Designing an antibody against a CadC family transcriptional regulator

A helical arginine, contacted by both antibody chains, marks this site on the target, a CadC family transcriptional regulator. The binder is an antibody Fv, numbered sequentially along each chain. All structures and binding verdicts are computed predictions, untested by experiment.

Target: MTKIISLKNCSEESIVKVKKYEEMDCGILAILNKHPTPIWDIWLKYRDEVKGIEVIDRRMQSLRKKGLVANIAGKGWVRV

Starting design: VH: EVQLVQSGAEVKKPGSSVKVSCKASGYTFTHRSFHWVRQAPGQSLEWIGYISRLLGETDYNQKFKNRATLTVDNPTNTAYMELSSLRSEDTAFYYCVNREYLSYYWGQGTLVTVSS VL: DIQLTQSPSTLSASVGDRVTITCRASESIRFEKYNLLTWFQQKPGKAPKLLMYAADKLASGVPSRFSGSGSGTEFTLTISSLQPDDFATYYCQQEYNYPLSFGQGTKVEVK

In silico complex, binder last:
């Protein structure tokens, strides 16, 4: 589940960015399951929405910090 | 099957603007971006920028940042590339490109000739 | 920004020859085990066609005489036995980071 972020003090540009990543994060969570998904497959789905593969990696790290996904070393990401 | 059909060739004077269209067909609505790439005759490929269909987000090669404008009309599945303040160095074939998973779909190219 | 340099710029070859084209990136375009380098083939008057992706993976419908190798900053496209359909210009592209960029191309022409 994507964490709700307060937009009370955000600029309109910041609000658009938060909404974009919420939608992408939800989409990523929807394709993940108990079987590891390599970051490559996530990137192929979203590469036209981000400036580089490192953005996808940052989203995965953010989701991991929220306790929603885990990384299986050498294999990929799973839904927690 | 995705097909990208671009507008026809254009001859322009220096200092004017050109707007090239790119109509996509053969697929349902998706979160695909339109990339634009140009190639001067006999030269290498040069990335101009992209526009995201979802949010209209754009990014440009710094070389074109102040002269190129990318837009999209989602109801017609048509992307547009406008280049202003044209110079002779802008004479090139302009391509729109979709990337879908591991497939790359290129438009047929639009020759823009800038001469006085 | 990531610059790609191809060599040679032009290559004269005969049908049946083994052809090797190199592409060097100004900085690593590898993320984990993945190399974000793409190869295109272009014939005169036509748009480029996808040939290889992820440096070493063959695009659908591309003959097995094409192969790719390399990692990080150094990459090679090889045609094991050149065929008449292979006389074309070849471009590498990096997809690691924006701005996307291309090598200057390698023209493979009849000897």
């Amino acid at each position: 589940m994507t964490k709700i972020i307060s937009l009370k003090n955000c600029s309109e540009e910041s609000i658009v960015k938060v909404k974009k990543y919420e939608e992408m994060d939800c989409g990523i969570l929807a394709i993940l399951n108990k079987h590891p998904t390599p970051i490559w497959d996530i990137w192929l789905k979203y590469r036209d929405e981000v400036k580089g593969i490192e953005v996808i990696d940052r989203r995965m790290q953010s989701l991991r910090k929220k306790g929603l996904v885990a990384n299986i070393a050498g294999k990929g990401w799973v839904r927690v | 099957e995705v097909q990208l059909v671009q507008s026809g060739a254009e001859v322009k004077k220096p200092g004017s603007s050109v707007k090239v269209s790119c109509k996509a067909s053969g697929y349902t609505f998706t979160h695909r971006s339109f990339h634009w790439v140009r190639q001067a005759p006999g030269q290498s490929l040069e990335w101009i920028g992209y526009i995201s269909r979802l949010l209209g987000e754009t990014d440009y090669n710094q070389k074109f940042k102040n002269r190129a404008t990318l837009t999209v009309d989602n109801p017609t599945n048509t992307a547009y590339m406008e280049l202003s303040s044209l110079r002779s160095e802008d004479t090139a074939f302009y391509y729109c490109v979709n990337r879908e998973y591991l497939s790359y779909y290129w438009g047929q190219g639009t020759l823009v000739t800038v001469s006085s | 920004d990531i610059q790609l340099t191809q060599s040679p710029s032009t290559l004269s070859a005969s049908v049946g020859d083994r052809v090797t084209i190199t592409c060097r990136a100004s900085e690593s375009i590898r993320f984990e085990k993945y190399n974000l380098l793409t190869w295109f083939q272009q014939k005169p008057g036509k748009a480029p066609k996808l040939l290889m992706y992820a440096a070493d993976k063959l695009a659908s419908g591309v003959p097995s005489r094409f192969s790719g190798s390399g990692s990080g900053t150094e990459f090679t496209l090889t045609i094991s036995s050149l065929q008449p359909d292979d006389f074309a210009t070849y471009y590498c592209q990096q997809e690691y980071n924006y701005p996307l960029s291309f090598g200057q191309g390698t023209k493979v022409e009849v000897k």

Each candidate modifies the working design, the best so far, and is compared with it. Replacements carry forward only where stated.

What follows from heavy-chain R to E at position 32 and Y to F at position 101?

Prediction: The modelled interface holds level. In CDR-H1, R32 only grazes target E49, and glutamate finds no lasting partner. In CDR-H3, F101 keeps the packing against target L44 and the backbone hydrogen bond to R47, suggesting the hydroxyl is dispensable.

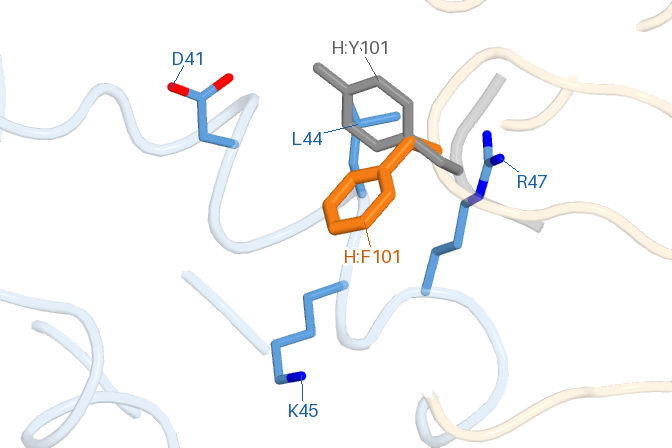
Heavy-chain Y to F at position 101, old side chain gray and new orange, with target D41, L44, K45 and R47 in blue. In every panel, a dashed line is a polar contact in that particular model; the text counts only contacts that most of the models share.

How does heavy-chain S to M at position 33 fare alongside R to N at position 99?

Prediction: A large predicted loss. Originally, S33 hydrogen-bonds to the backbone of target D48, while R99 forms a salt bridge with its side chain. The candidate cannot be placed reliably, so contacts cannot explain the loss or assign it to either replacement.

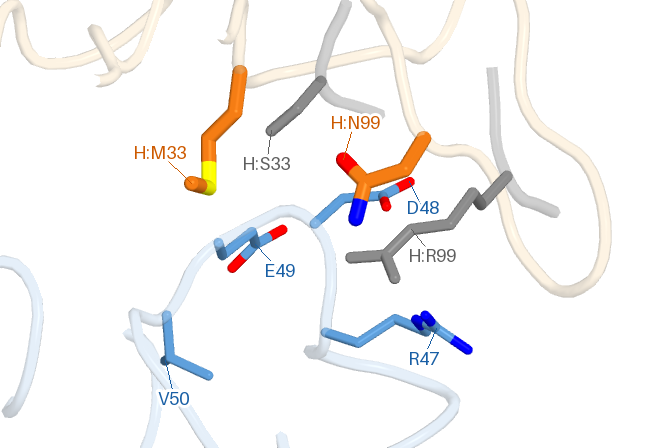
Heavy-chain S to M at position 33 and R to N at position 99, with target R47, D48, E49 and V50.

What does heavy-chain L to I at position 55 do?

Prediction: Predicted affinity is essentially unchanged. Both of these similarly sized hydrophobic side chains rest against target K20 from CDR-H2.

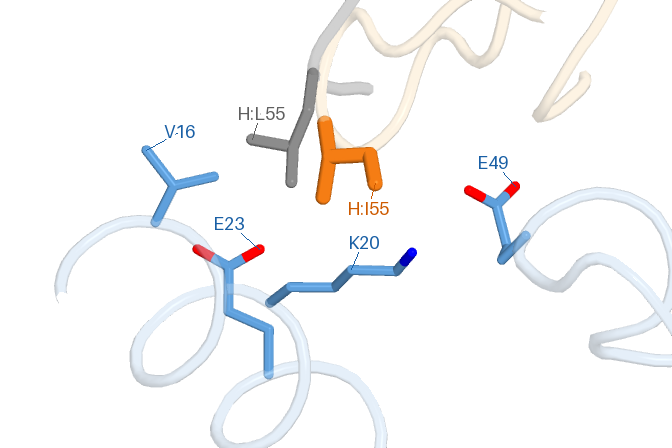
Heavy-chain L to I at position 55, with target V16, K20, E23 and E49.

What about heavy-chain R to I at position 99?

Prediction: A large predicted gain, and this becomes the working design. The CDR-H3 arginine pairs with target D48 but also brings positive charge close to target R47. Isoleucine lies against both, and heavy-chain H35 and Y50 gain hydrogen bonds to the target backbone at D48 and E49, respectively. Relieving repulsion while preserving packing probably outweighs the lost salt bridge.

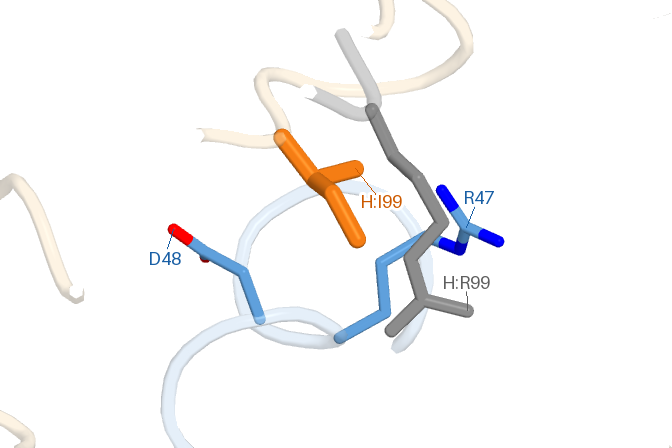
Heavy-chain R to I at position 99, with target R47 and D48.

How does the interface respond to heavy-chain S to N at position 52?

Prediction: The modelled interface deteriorates sharply. Serine in CDR-H2 hydrogen-bonds to both backbone and side chain of target E49, whereas asparagine merely brushes K20, D48 and E49. The hydrogen bonds from heavy-chain H35 and Y50 to the target backbone also disappear. The larger amide apparently fits this spot poorly.

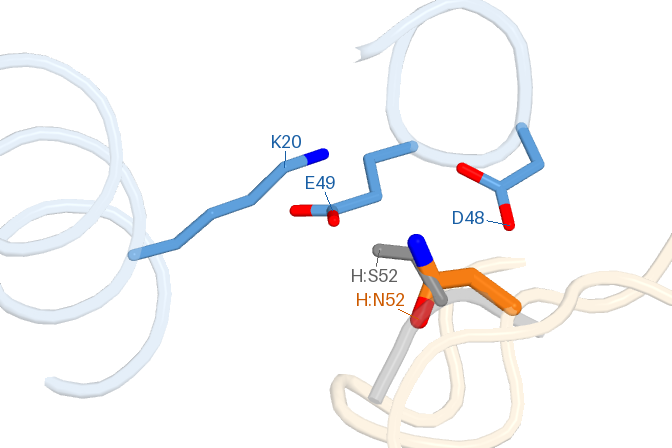
Heavy-chain S to N at position 52, with target K20, D48 and E49.

What comes of heavy-chain L to R at position 54 with D to W at position 59?

Prediction: This is a poorer predicted binder. In the working design, L54 nestles against target E23, M24, Y46 and E49; arginine trades that packing for salt bridges to E23 and E49. Tryptophan still touches target K51 but forfeits aspartate's salt bridge. Either trade could account for the loss.

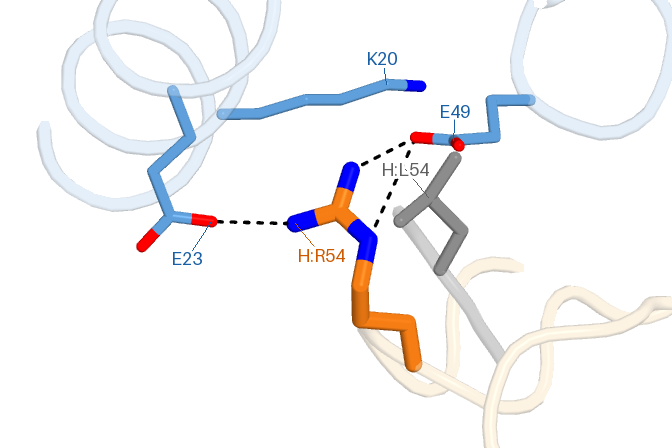
Heavy-chain L to R at position 54, with target K20, E23 and E49 and the old binder overlaid on the new pose.

What happens with heavy-chain L to V at position 54?

Prediction: Predicted affinity decreases greatly. Valine keeps no stable target contact, and nearby heavy-chain S52 loses part of its hold on target E49. One carbon shorter, valine probably cannot reach the surface leucine covers.

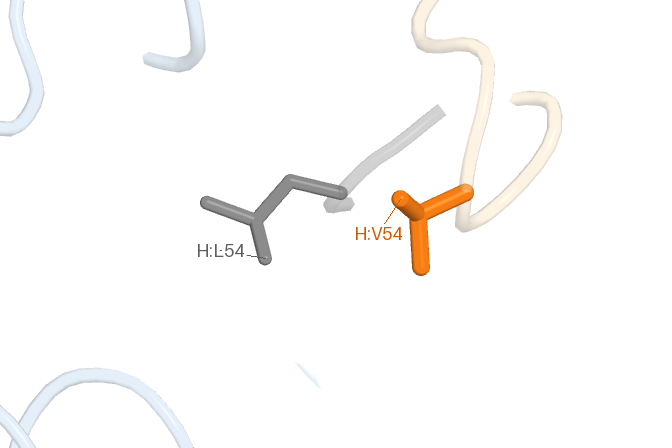
Heavy-chain L to V at position 54, the old binder overlaid on the new pose, with no target residue near enough to draw.

How does heavy-chain L to I at position 55 combine with light-chain Y to F at position 98?

Prediction: The modelled interface improves, and both replacements carry forward. I55 retains leucine's current contacts with target Y21 and M24 and adds K20 and V50. In CDR-L3, F98 stays against target K51 but loses tyrosine's hydrogen bonds to the V50 and K51 backbones. Broader packing may help, but I55 was neutral in an earlier setting and F98 is untested alone, so the credit is unresolved.

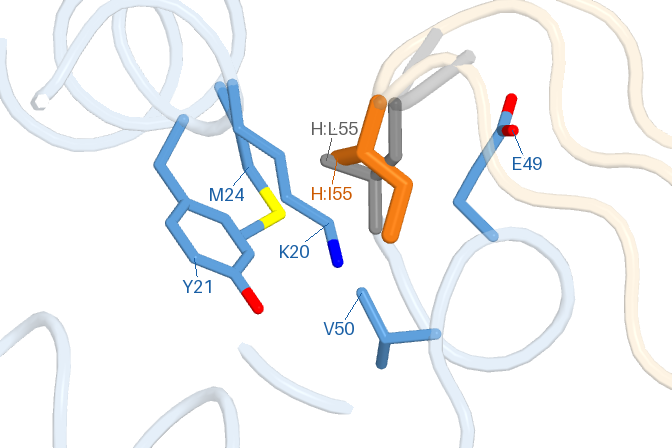
Heavy-chain L to I at position 55, with target K20, Y21, M24, E49 and V50.

With isoleucine next door, what does heavy-chain L to V at position 54 do?

Prediction: Again a large predicted loss. Leucine's contacts with target E23, M24, Y46 and E49 vanish, reinforcing the inference that this position needs reach.

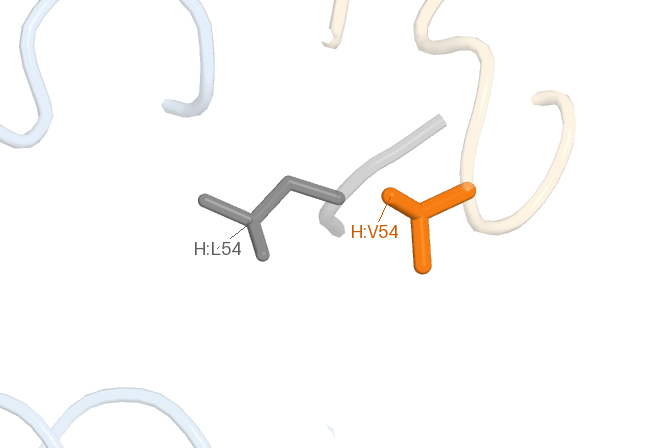
Heavy-chain L to V at position 54, the old binder superposed on the new pose, with no target residue within drawing range.

What results from heavy-chain S to G at position 52 and light-chain F to Y at position 31?

Prediction: This is a much poorer predicted binder. Glycine lacks serine's hydroxyl and scarcely meets target E49. In CDR-L1, tyrosine preserves phenylalanine's packing against target I39, I53, E54 and D57 and adds a hydrogen bond to D57. Glycine is the likelier cause, although neither replacement is isolated.

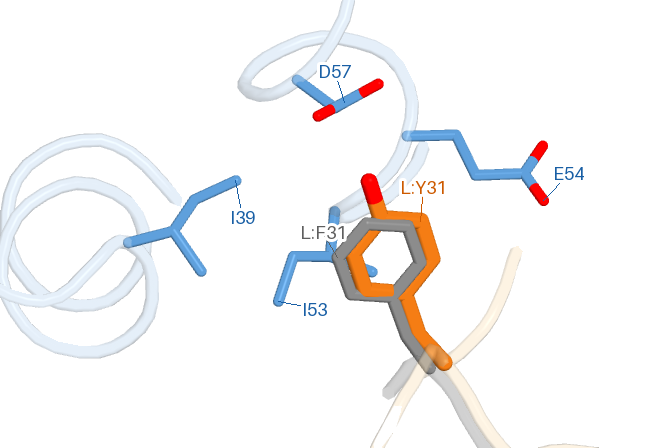
Light-chain F to Y at position 31, with target I39, I53, E54 and D57.

What is the effect of light-chain E to K at position 95?

Prediction: The modelled interface deteriorates markedly. The CDR-L3 glutamate touches target W43 and forms a salt bridge with R47. Lysine pairs with D48 instead, bonding to R47 through its backbone, and the antibody shifts position. Reversing the charge beside R47 plausibly drives that rearrangement.

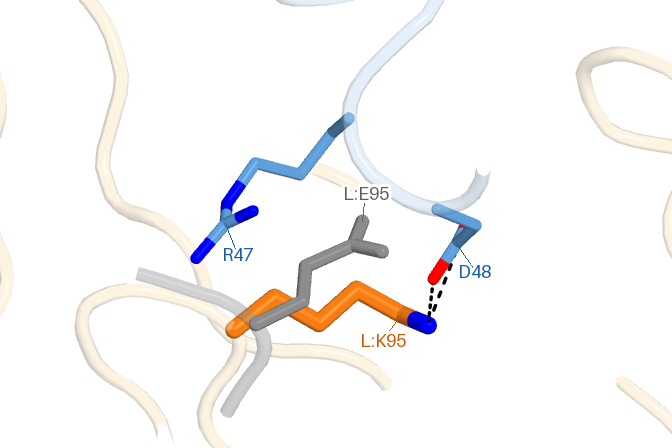
Light-chain E to K at position 95, with target R47 and D48 and the old binder overlaid on the new pose.

How does light-chain F to D at position 31 fare?

Prediction: Predicted affinity decreases steeply. No trustworthy pose emerges, so the new contacts are unknown. Aspartate presumably gives up the ring's cover of target I39 and I53 while bringing negative charge toward E54 and D57.

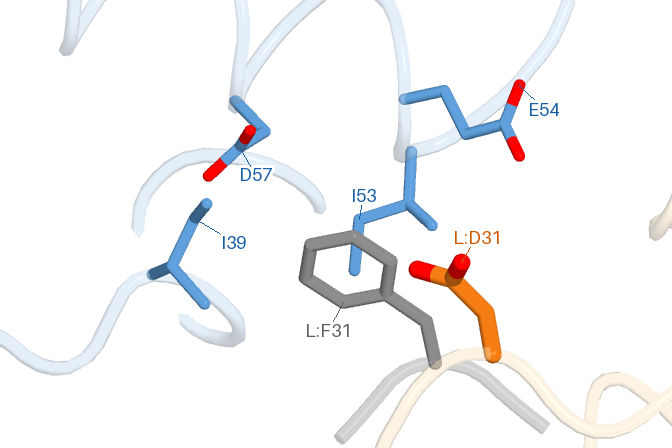
Light-chain F to D at position 31, with target I39, I53, E54 and D57.

What follows from heavy-chain S to A at position 33?

Prediction: A predicted gain, and alanine joins the working design. Serine's side-chain hydrogen bonds to target D48 give way to bonds from alanine's backbone to D48 and E49. Neighbouring heavy-chain R32 gains salt bridges to both acids and a hydrogen bond to the target K45 backbone. The smaller side chain may let CDR-H1 settle more favorably.

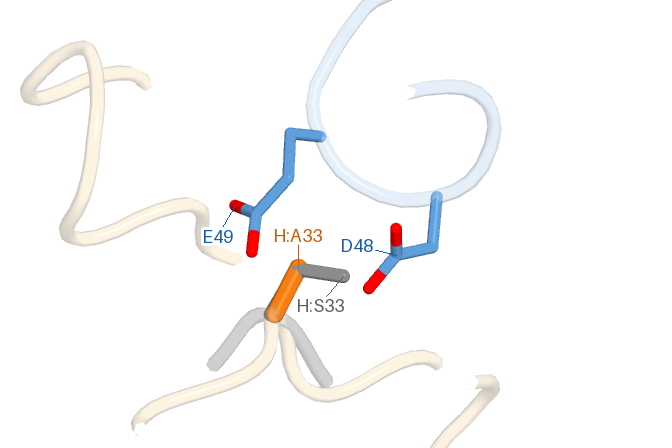
Heavy-chain S to A at position 33, with target D48 and E49.

What does light-chain L to F at position 36 bring?

Prediction: No appreciable predicted gain or loss. Either side chain contacts target W40, W43 and I53, so leucine seems sufficient for this hydrophobic patch.

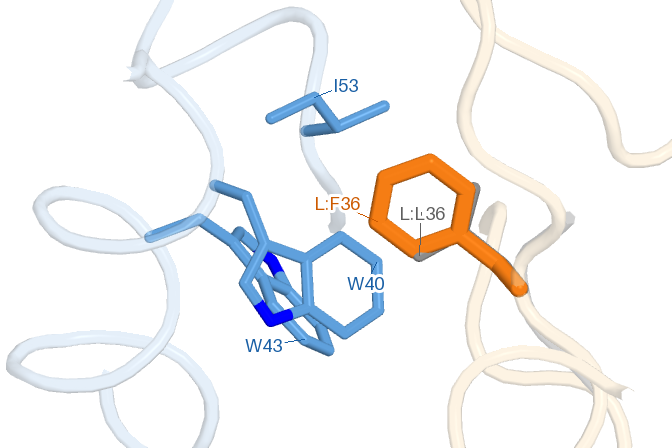
Light-chain L to F at position 36, with target W40, W43 and I53.

What about light-chain N to L at position 97?

Prediction: Predicted affinity stays about the same. Both residues only skim target K51, which probably explains why polarity matters little at this CDR-L3 position.

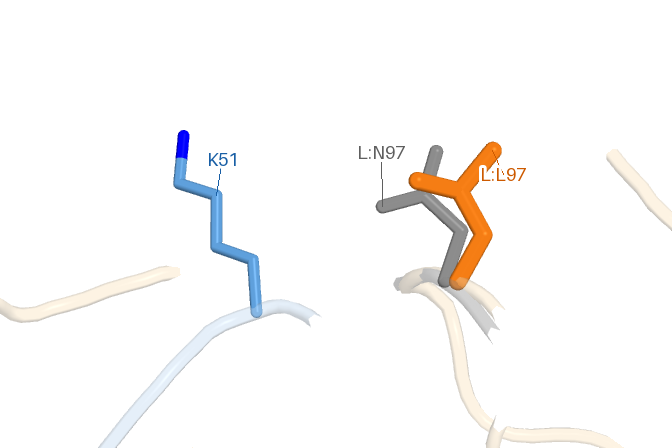
Light-chain N to L at position 97, with target K51.

How does the interface respond to light-chain Y to F at position 34?

Prediction: This is a comparable predicted binder. Both rings lie against target I39 and W40, suggesting the hydroxyl adds little.

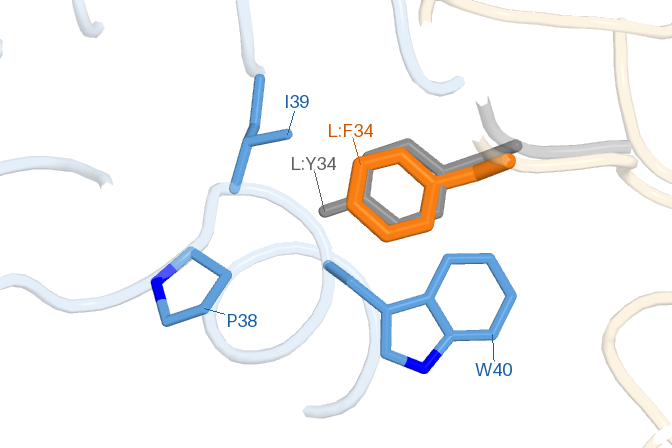
Light-chain Y to F at position 34, with target P38, I39 and W40.

The best design overall carries heavy-chain S to A at position 33, L to I at position 55 and R to I at position 99, plus light-chain Y to F at position 98. It is a far better predicted binder than the start, with a confidently modelled interface.

Final design: VH: EVQLVQSGAEVKKPGSSVKVSCKASGYTFTHRAFHWVRQAPGQSLEWIGYISRLIGETDYNQKFKNRATLTVDNPTNTAYMELSSLRSEDTAFYYCVNIEYLSYYWGQGTLVTVSS VL: DIQLTQSPSTLSASVGDRVTITCRASESIRFEKYNLLTWFQQKPGKAPKLLMYAADKLASGVPSRFSGSGSGTEFTLTISSLQPDDFATYYCQQEYNFPLSFGQGTKVEVK

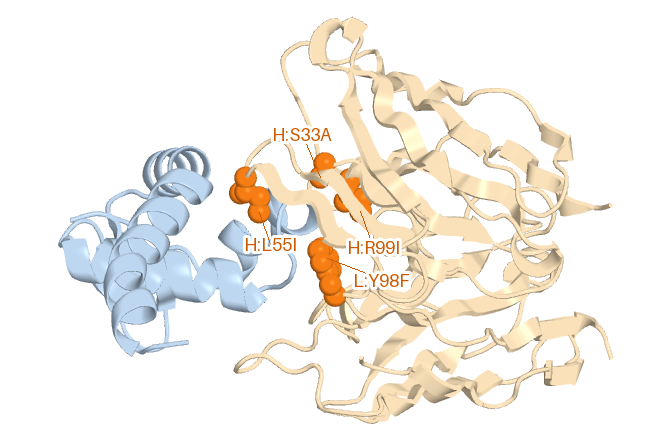
The final complex, target pale blue and binder pale orange, with side chains that differ from the start as orange spheres.

Around target R47, D48 and E49, the predictions favor close backbone contact and carefully placed charge. That means an acid at light-chain 95, a small alanine at heavy-chain 33 beside the salt-bridging R32, and a hydrogen-bonding serine at heavy-chain 52. Uncharged isoleucine suits heavy-chain 99, probably by removing repulsion, since it is not a steady contact in the final model.

On either side, the predictions favor hydrophobic packing. Heavy-chain L54 reaches target M24 and Y46, while heavy-chain I55 meets target Y21 and V50. An aromatic ring at light-chain 31 covers target I39 and I53, and hydrophobic side chains at light-chain 34 and 36 cover the target's W40 and W43 patch, where conservative swaps change little. The replacements to avoid are those that shorten heavy-chain 54, displace the serine at heavy-chain 52, bring positive charge beside target R47, or put an acid at light-chain 31.